# Changes to a minibinder against a Lacticaseibacillus reverse transcriptase-like protein

The target was a reverse transcriptase-like protein from Lacticaseibacillus, possibly a single domain of it. The site spanned helical surfaces, adjoining loops and a strand.

Target sequence: MLKLYTDAATKGNPGPSAAGLLIVDGAHTVERGLALGNMDNHSAEFAAAIAGLKLLVQLGYAGQNVTLISDSQVLIDALGNGYSKHHPAALDQLQTLADAFPMLIPTWQNDHRNKGAHTLALRKLAEIEREDG

Starting minibinder, 63 residues: MDRFEEYAALYRLQSRPYIRAARFAENNLSPETARRVRRRARRRFLRFLRSLAREIRRELRRQ

Co-folded model of the target and the binder:
């Protein structure tokens, strides 16, 4: 089953934010970092997951089963419950993107198991700060 | 794990999100909001069941 790891890094809260995206397709991996703009840390986690699902569609993985892995309990709870009090628009966008996949399984894992995505997010954030300097 | 055990494991994994969303909605949300949440959860679960049925049909044709 295809695995998508997402994480976000934010400087300040709110502040400049970046996503780290790691796709594992058997022995094949895809790594991406991207800018998210300014937002709070929880909003950044939702934005990173949205970017991750968009990347899967762009790469032609629509129609496949996906495990979405994050260390954000707020994100995973919202996906599991199908409801978010504080992030309803982001959740709606995630649920719409999830319709491209027959099965999307949101899975919480601690930060030790999400190091790849975390590193990608931090690296992109450092790039953003350098360019703004 | 054989193919049938694999399909059963997938069913269990996907039924948990449906049950979780339905239970959360019943316990925590207004009736109107709960209906919307349950309806979306049901639609996703039915889509999963159709996908699983396609996988099983594909496997039976290989045998």

Every structure and binding outcome here was computed, and none was measured.

At the start, the binder's first helix laid L10 and L13 on target M103 and I105, with R20 reaching target D77. Binder F24, L29 and T33 gathered around target Y83. On the binder's second helix, R40 and R47 paired with target D92 and D99. Each candidate changed the binder and was compared with the working design, the best so far.

## Candidate 1: R20Y

The modeled complex suggested that R20Y loosened binding. Binder R20 had formed a salt bridge with target D77, hydrogen-bonded to N81 and rested on G80. The variant could not be placed reliably. Tyrosine has no positive charge to offer an aspartate, which probably contributed.

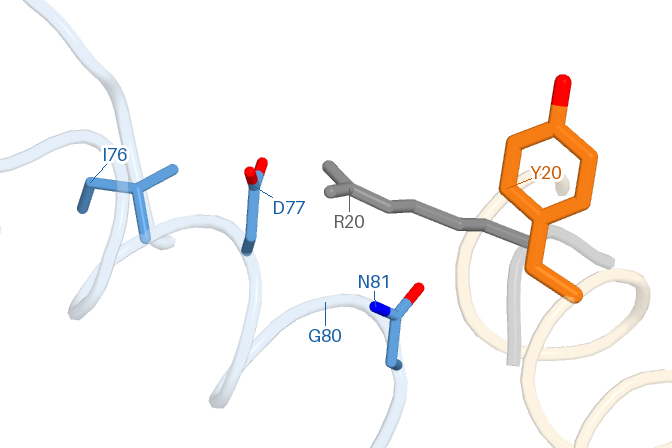
R20Y near target D77, G80 and N81, with the old side chain gray, the new one orange and target residues blue. Dashes in these pictures mark polar contacts in a single prediction; only those that persist from model to model count as bonds in the text.

## Candidate 2: F24Y, T33F, R40T

The predicted interaction suffered with F24Y, T33F and R40T, and the pose became uncertain. Binder F24 and T33 had both touched target Y83, while R40 had paired with D92 and hydrogen-bonded to Q95 and T96. Threonine lacks arginine's reach and charge, but any of the changes could have been responsible.

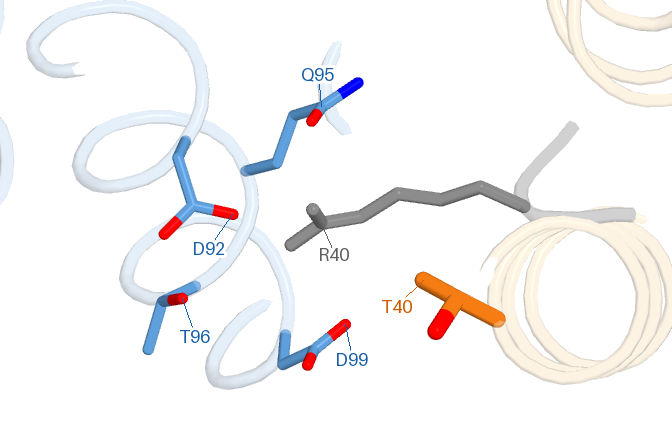
R40T beside target D92, Q95, T96 and D99.

## Candidate 3: R20S, V37A

With R20S and V37A, computed binding went down, and no dependable complex emerged. Serine could not reproduce the salt bridge to target D77, and alanine offered less surface where binder V37, on the second helix, had met target G82. Either loss may have mattered.

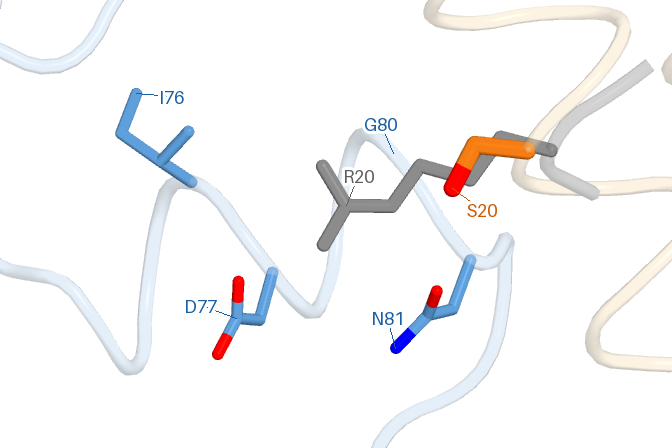
R20S beside target D77, G80 and N81.

## Candidate 4: R20E, F24L

If tested, R20E with F24L was expected to come out behind the working design. Its placement was unresolved. Glutamate would bring a negative charge toward target D77, plausibly turning attraction into repulsion, while leucine removed the ring that had lain against target N81 and Y83.

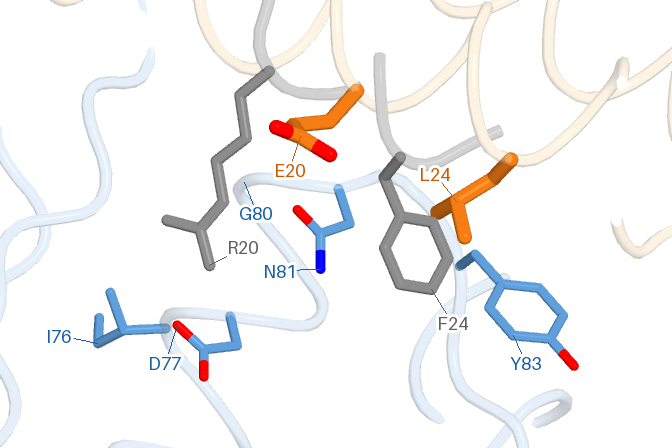
R20E and F24L near target D77, N81 and Y83.

## Candidate 5: L13D, R40S, R47P

Modeling suggested that L13D, R40S and R47P together weakened binding, leaving no trustworthy pose. Aspartate put a charge where leucine had met the hydrophobic target I105. The other changes removed the binder's partners for target D92 and D99, and proline could also have distorted the second helix.

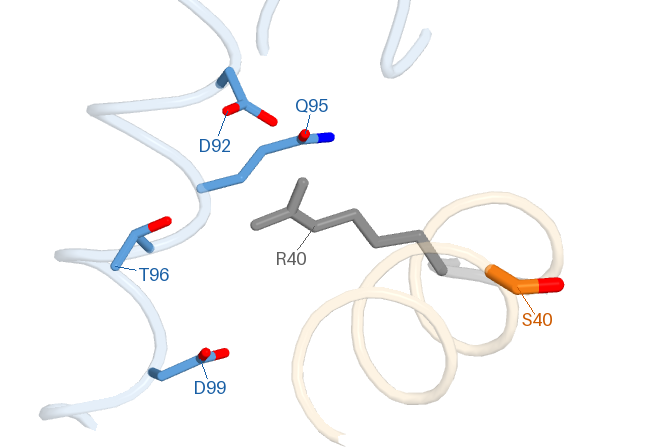
R40S facing target D92, Q95, T96 and D99.

## Candidate 6: R20L, F24Y

The interaction was predicted to suffer with R20L and F24Y, and the model did not settle on a binding position. Tyrosine retained a ring for target Y83, but leucine could supply neither the charge for D77 nor the hydrogen bond to N81. Losing arginine seemed the likelier cause. The starting design remained the working design.

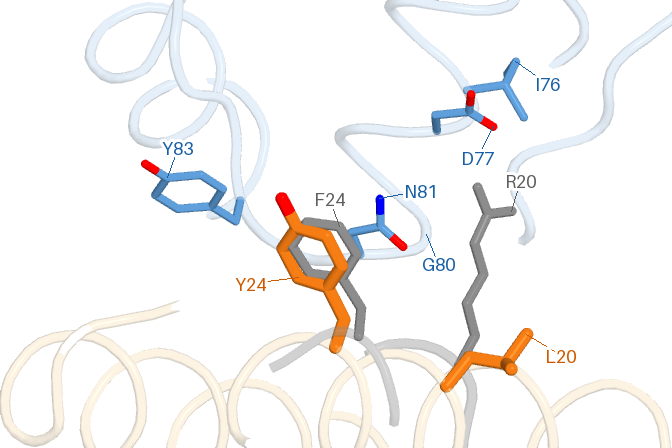
F24Y and R20L near target D77, N81 and Y83.

## Candidate 7: F24T

Making F24T alone lowered predicted binding and left the complex in doubt. Phenylalanine had presented a broad face to target N81 and Y83. Threonine is probably too small to cover that surface, and it is also less suited to a helix.

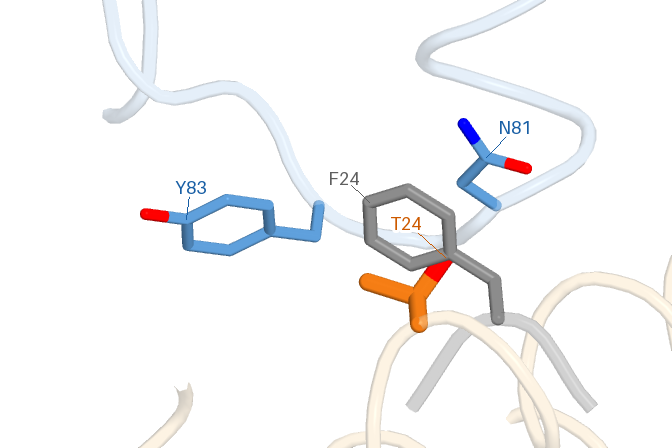
F24T next to target N81 and Y83.

## Candidate 8: A21Q, R44W

A21Q with R44W was expected to fall behind the working design. Binder A21, on the first helix, had only grazed target G80 and N81, and R44, on the second, had just brushed L104. Both replacements added bulk, but with no reliable pose, those faint contacts did not explain the decline.

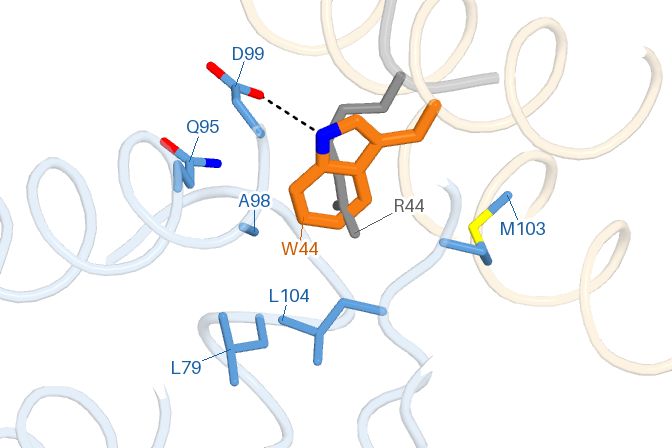
R44W among target Q95, A98, D99 and L104.

## Candidate 9: A21Q

The modeled complex suggested that A21Q alone tightened binding greatly. Where alanine had hardly reached the target, glutamine hydrogen-bonded to the backbone of L79 and lay along G80, N81 and G82. Binder L13 also gained contact with target M103. A long side chain ending in an amide seemed well suited to this glycine-rich stretch, where the backbone is accessible.

The comparison also implicated R44W in the previous decline, perhaps because a bulky, uncharged ring fitted poorly near target D99. The A21Q variant became the working design.

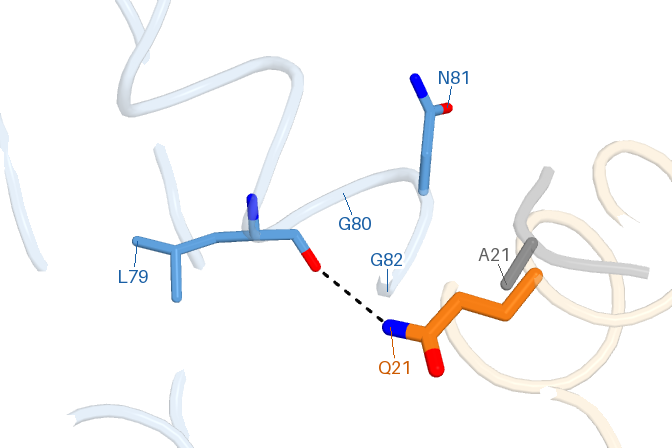
A21Q against target L79, G80, N81 and G82.

## Candidate 10: F24N, T33Y, R40S

The computed interaction suffered badly with F24N, T33Y and R40S, and no credible pose remained. Around target Y83, the binder lost a ring at position 24 and gained one at 33. Serine also gave up the arginine that had engaged target D92, Q95 and T96. The effects could not be separated.

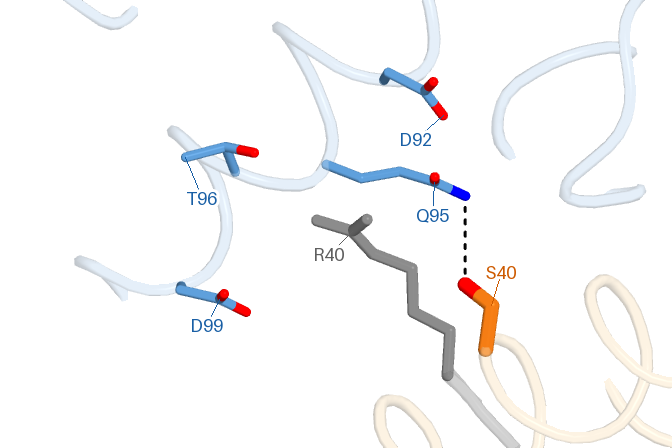
R40S near target D92, Q95 and T96.

## Candidate 11: Q21S, R40T

With Q21S and R40T, predicted binding dropped sharply. Binder S21 hydrogen-bonded to the backbone of target N81, but lost glutamine's bond to L79 and its packing along G80 to G82. T40 only skimmed target Q95, without the links to D92 and T96. Binder R44 also lost a hydrogen bond to the backbone of target F101. Both replacements appeared too short, though their shares of the loss were unknown.

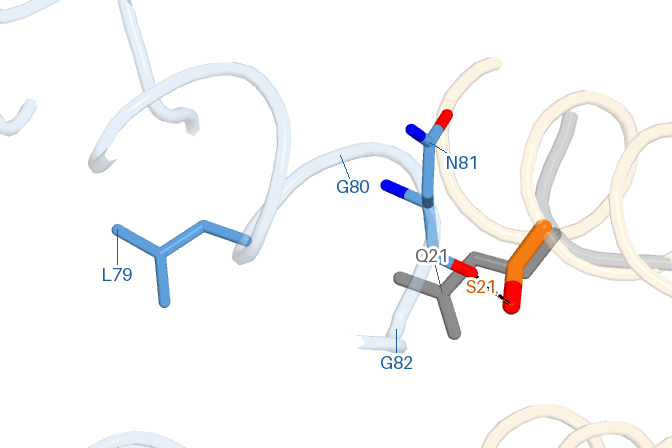
Q21S alongside target L79, G80, N81 and G82.

## Candidate 12: L13Y, F24S, R44M

If tested, L13Y with F24S and R44M was expected to trail the working design by far. Its pose was unreliable. In the working design, binder R44 paired with target D99 and hydrogen-bonded to the backbones of A98 and F101, which methionine's side chain could not replicate. Tyrosine may also have crowded target M103 and I105, while serine removed the ring beside Y83.

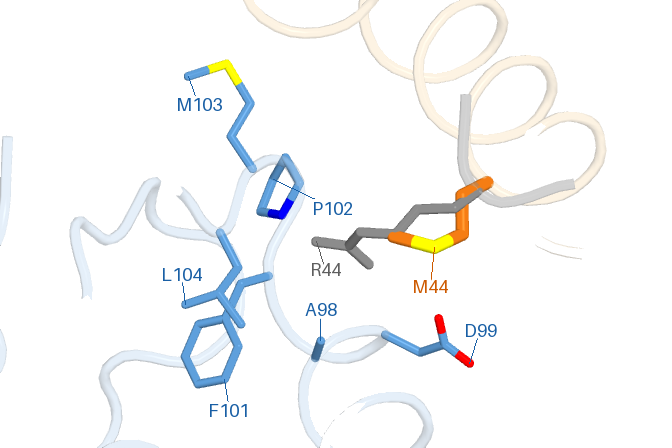
R44M near target A98, D99 and F101, with the variant laid onto the earlier design's pose.

## Candidate 13: R40H, S51T

Modeling suggested that R40H and S51T loosened binding severely, with no convincing placement. Histidine is shorter than arginine and mostly neutral, making it a poor substitute opposite target D92. Binder S51 had only a glancing contact with target P102, so R40H was the stronger suspect, although it was not isolated.

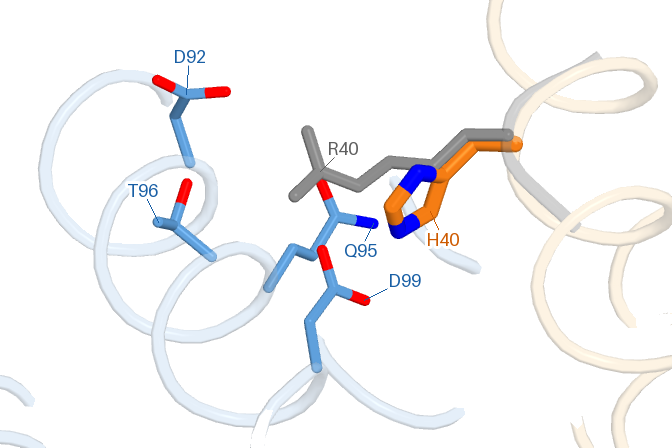
R40H facing target D92, Q95 and T96.

## Candidate 14: F24Y

The predicted interaction was essentially unaffected by F24Y. Tyrosine lay against target N81 and Y83 just as phenylalanine had, suggesting that the ring mattered and the hydroxyl added little. This also pointed toward the accompanying changes in candidates 2 and 6, though those preceded A21Q. The change was not kept.

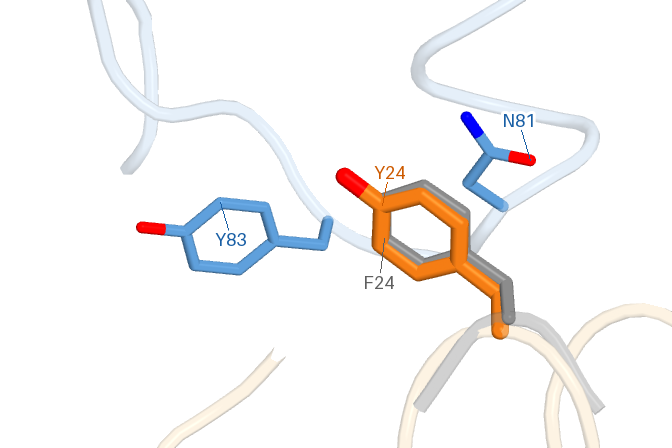
F24Y against target N81 and Y83.

## Candidate 15: L10D, Q14M

With L10D and Q14M, computed binding rose substantially. Both first-helix positions touched target M103 before and after, while binder R44 lost its packing on A98 and its salt bridge to D99. The contacts therefore did not explain the gain. Flexible, nonpolar methionine may have suited M103 better than glutamine, but neither change was tried alone. Both entered the working design.

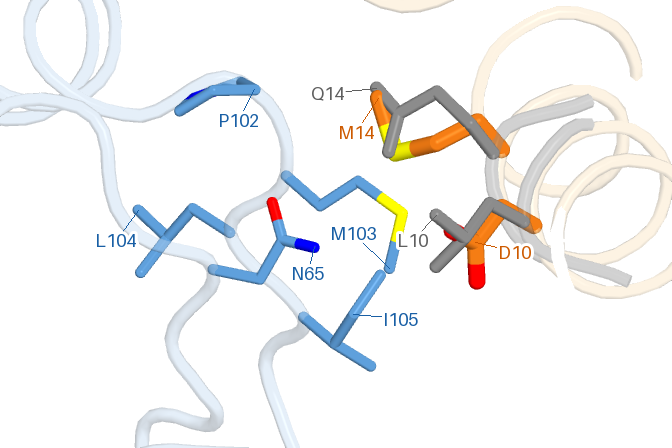
Q14M and L10D near target N65, M103 and I105.

## Candidate 16: P17L, F24Y, T33D

P17L with F24Y and T33D was expected to come out ahead of the working design. Binder P17 had scarcely touched target G80, whereas leucine nestled against G80 and P106. Y24 kept the ring contacts, and D33 retained only a faint touch on target Y83.

Elsewhere, binder D10 gained a hydrogen bond to target N65, M14 reached I105 and V37 met G82, while Q21 lost contact with G80. Leucine plausibly filled a gap and regularized the first helix, but its contribution was not isolated. All three changes were kept.

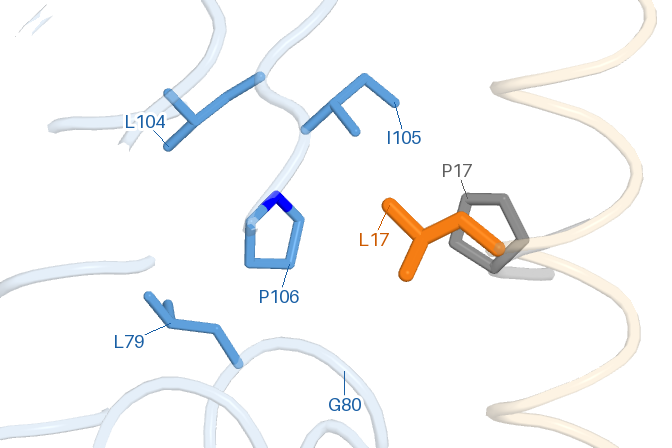
P17L beside target G80, I105 and P106.

## The resulting design

Candidate 16 was the best overall, carrying L10D, Q14M, P17L, A21Q, F24Y and T33D. It had a confidently modeled interface and was predicted to bind far better than the starting design.

Final sequence: MDRFEEYAADYRLMSRLYIRQARYAENNLSPEDARRVRRRARRRFLRFLRSLAREIRRELRRQ

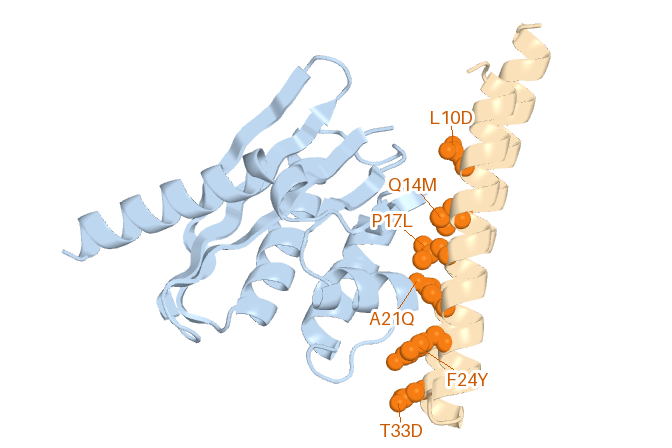
The final complex, with the target pale blue, the binder pale orange and side chains that differ from the start as orange spheres.

## What the target wants from a binder

The predictions favored long, positively charged side chains opposite the target's aspartates: binder R20 at D77, R40 at D92, and R43, R44 and R47 around D99. Variants replacing R20, R40, R44 or R47 always fared worse, although only R20Y and R44W could be assessed individually.

Along target L79 to Y83, they favored glutamine at binder position 21 to reach the backbone, the clearest single gain, and an aromatic ring at 24, either phenylalanine or tyrosine. Binder L29 and V37 added packing around Y83.

At target M103, I105 and P106, the best model used nonpolar side chains, namely binder L13, M14, L17 and F48, with D10 hydrogen-bonding to target N65. Support for positions 10, 14 and 17 came only from combined changes.

The predictions argued against neutralizing or reversing the arginine charges, shortening the side chain at 21, or trading the ring at 24 for a small polar group.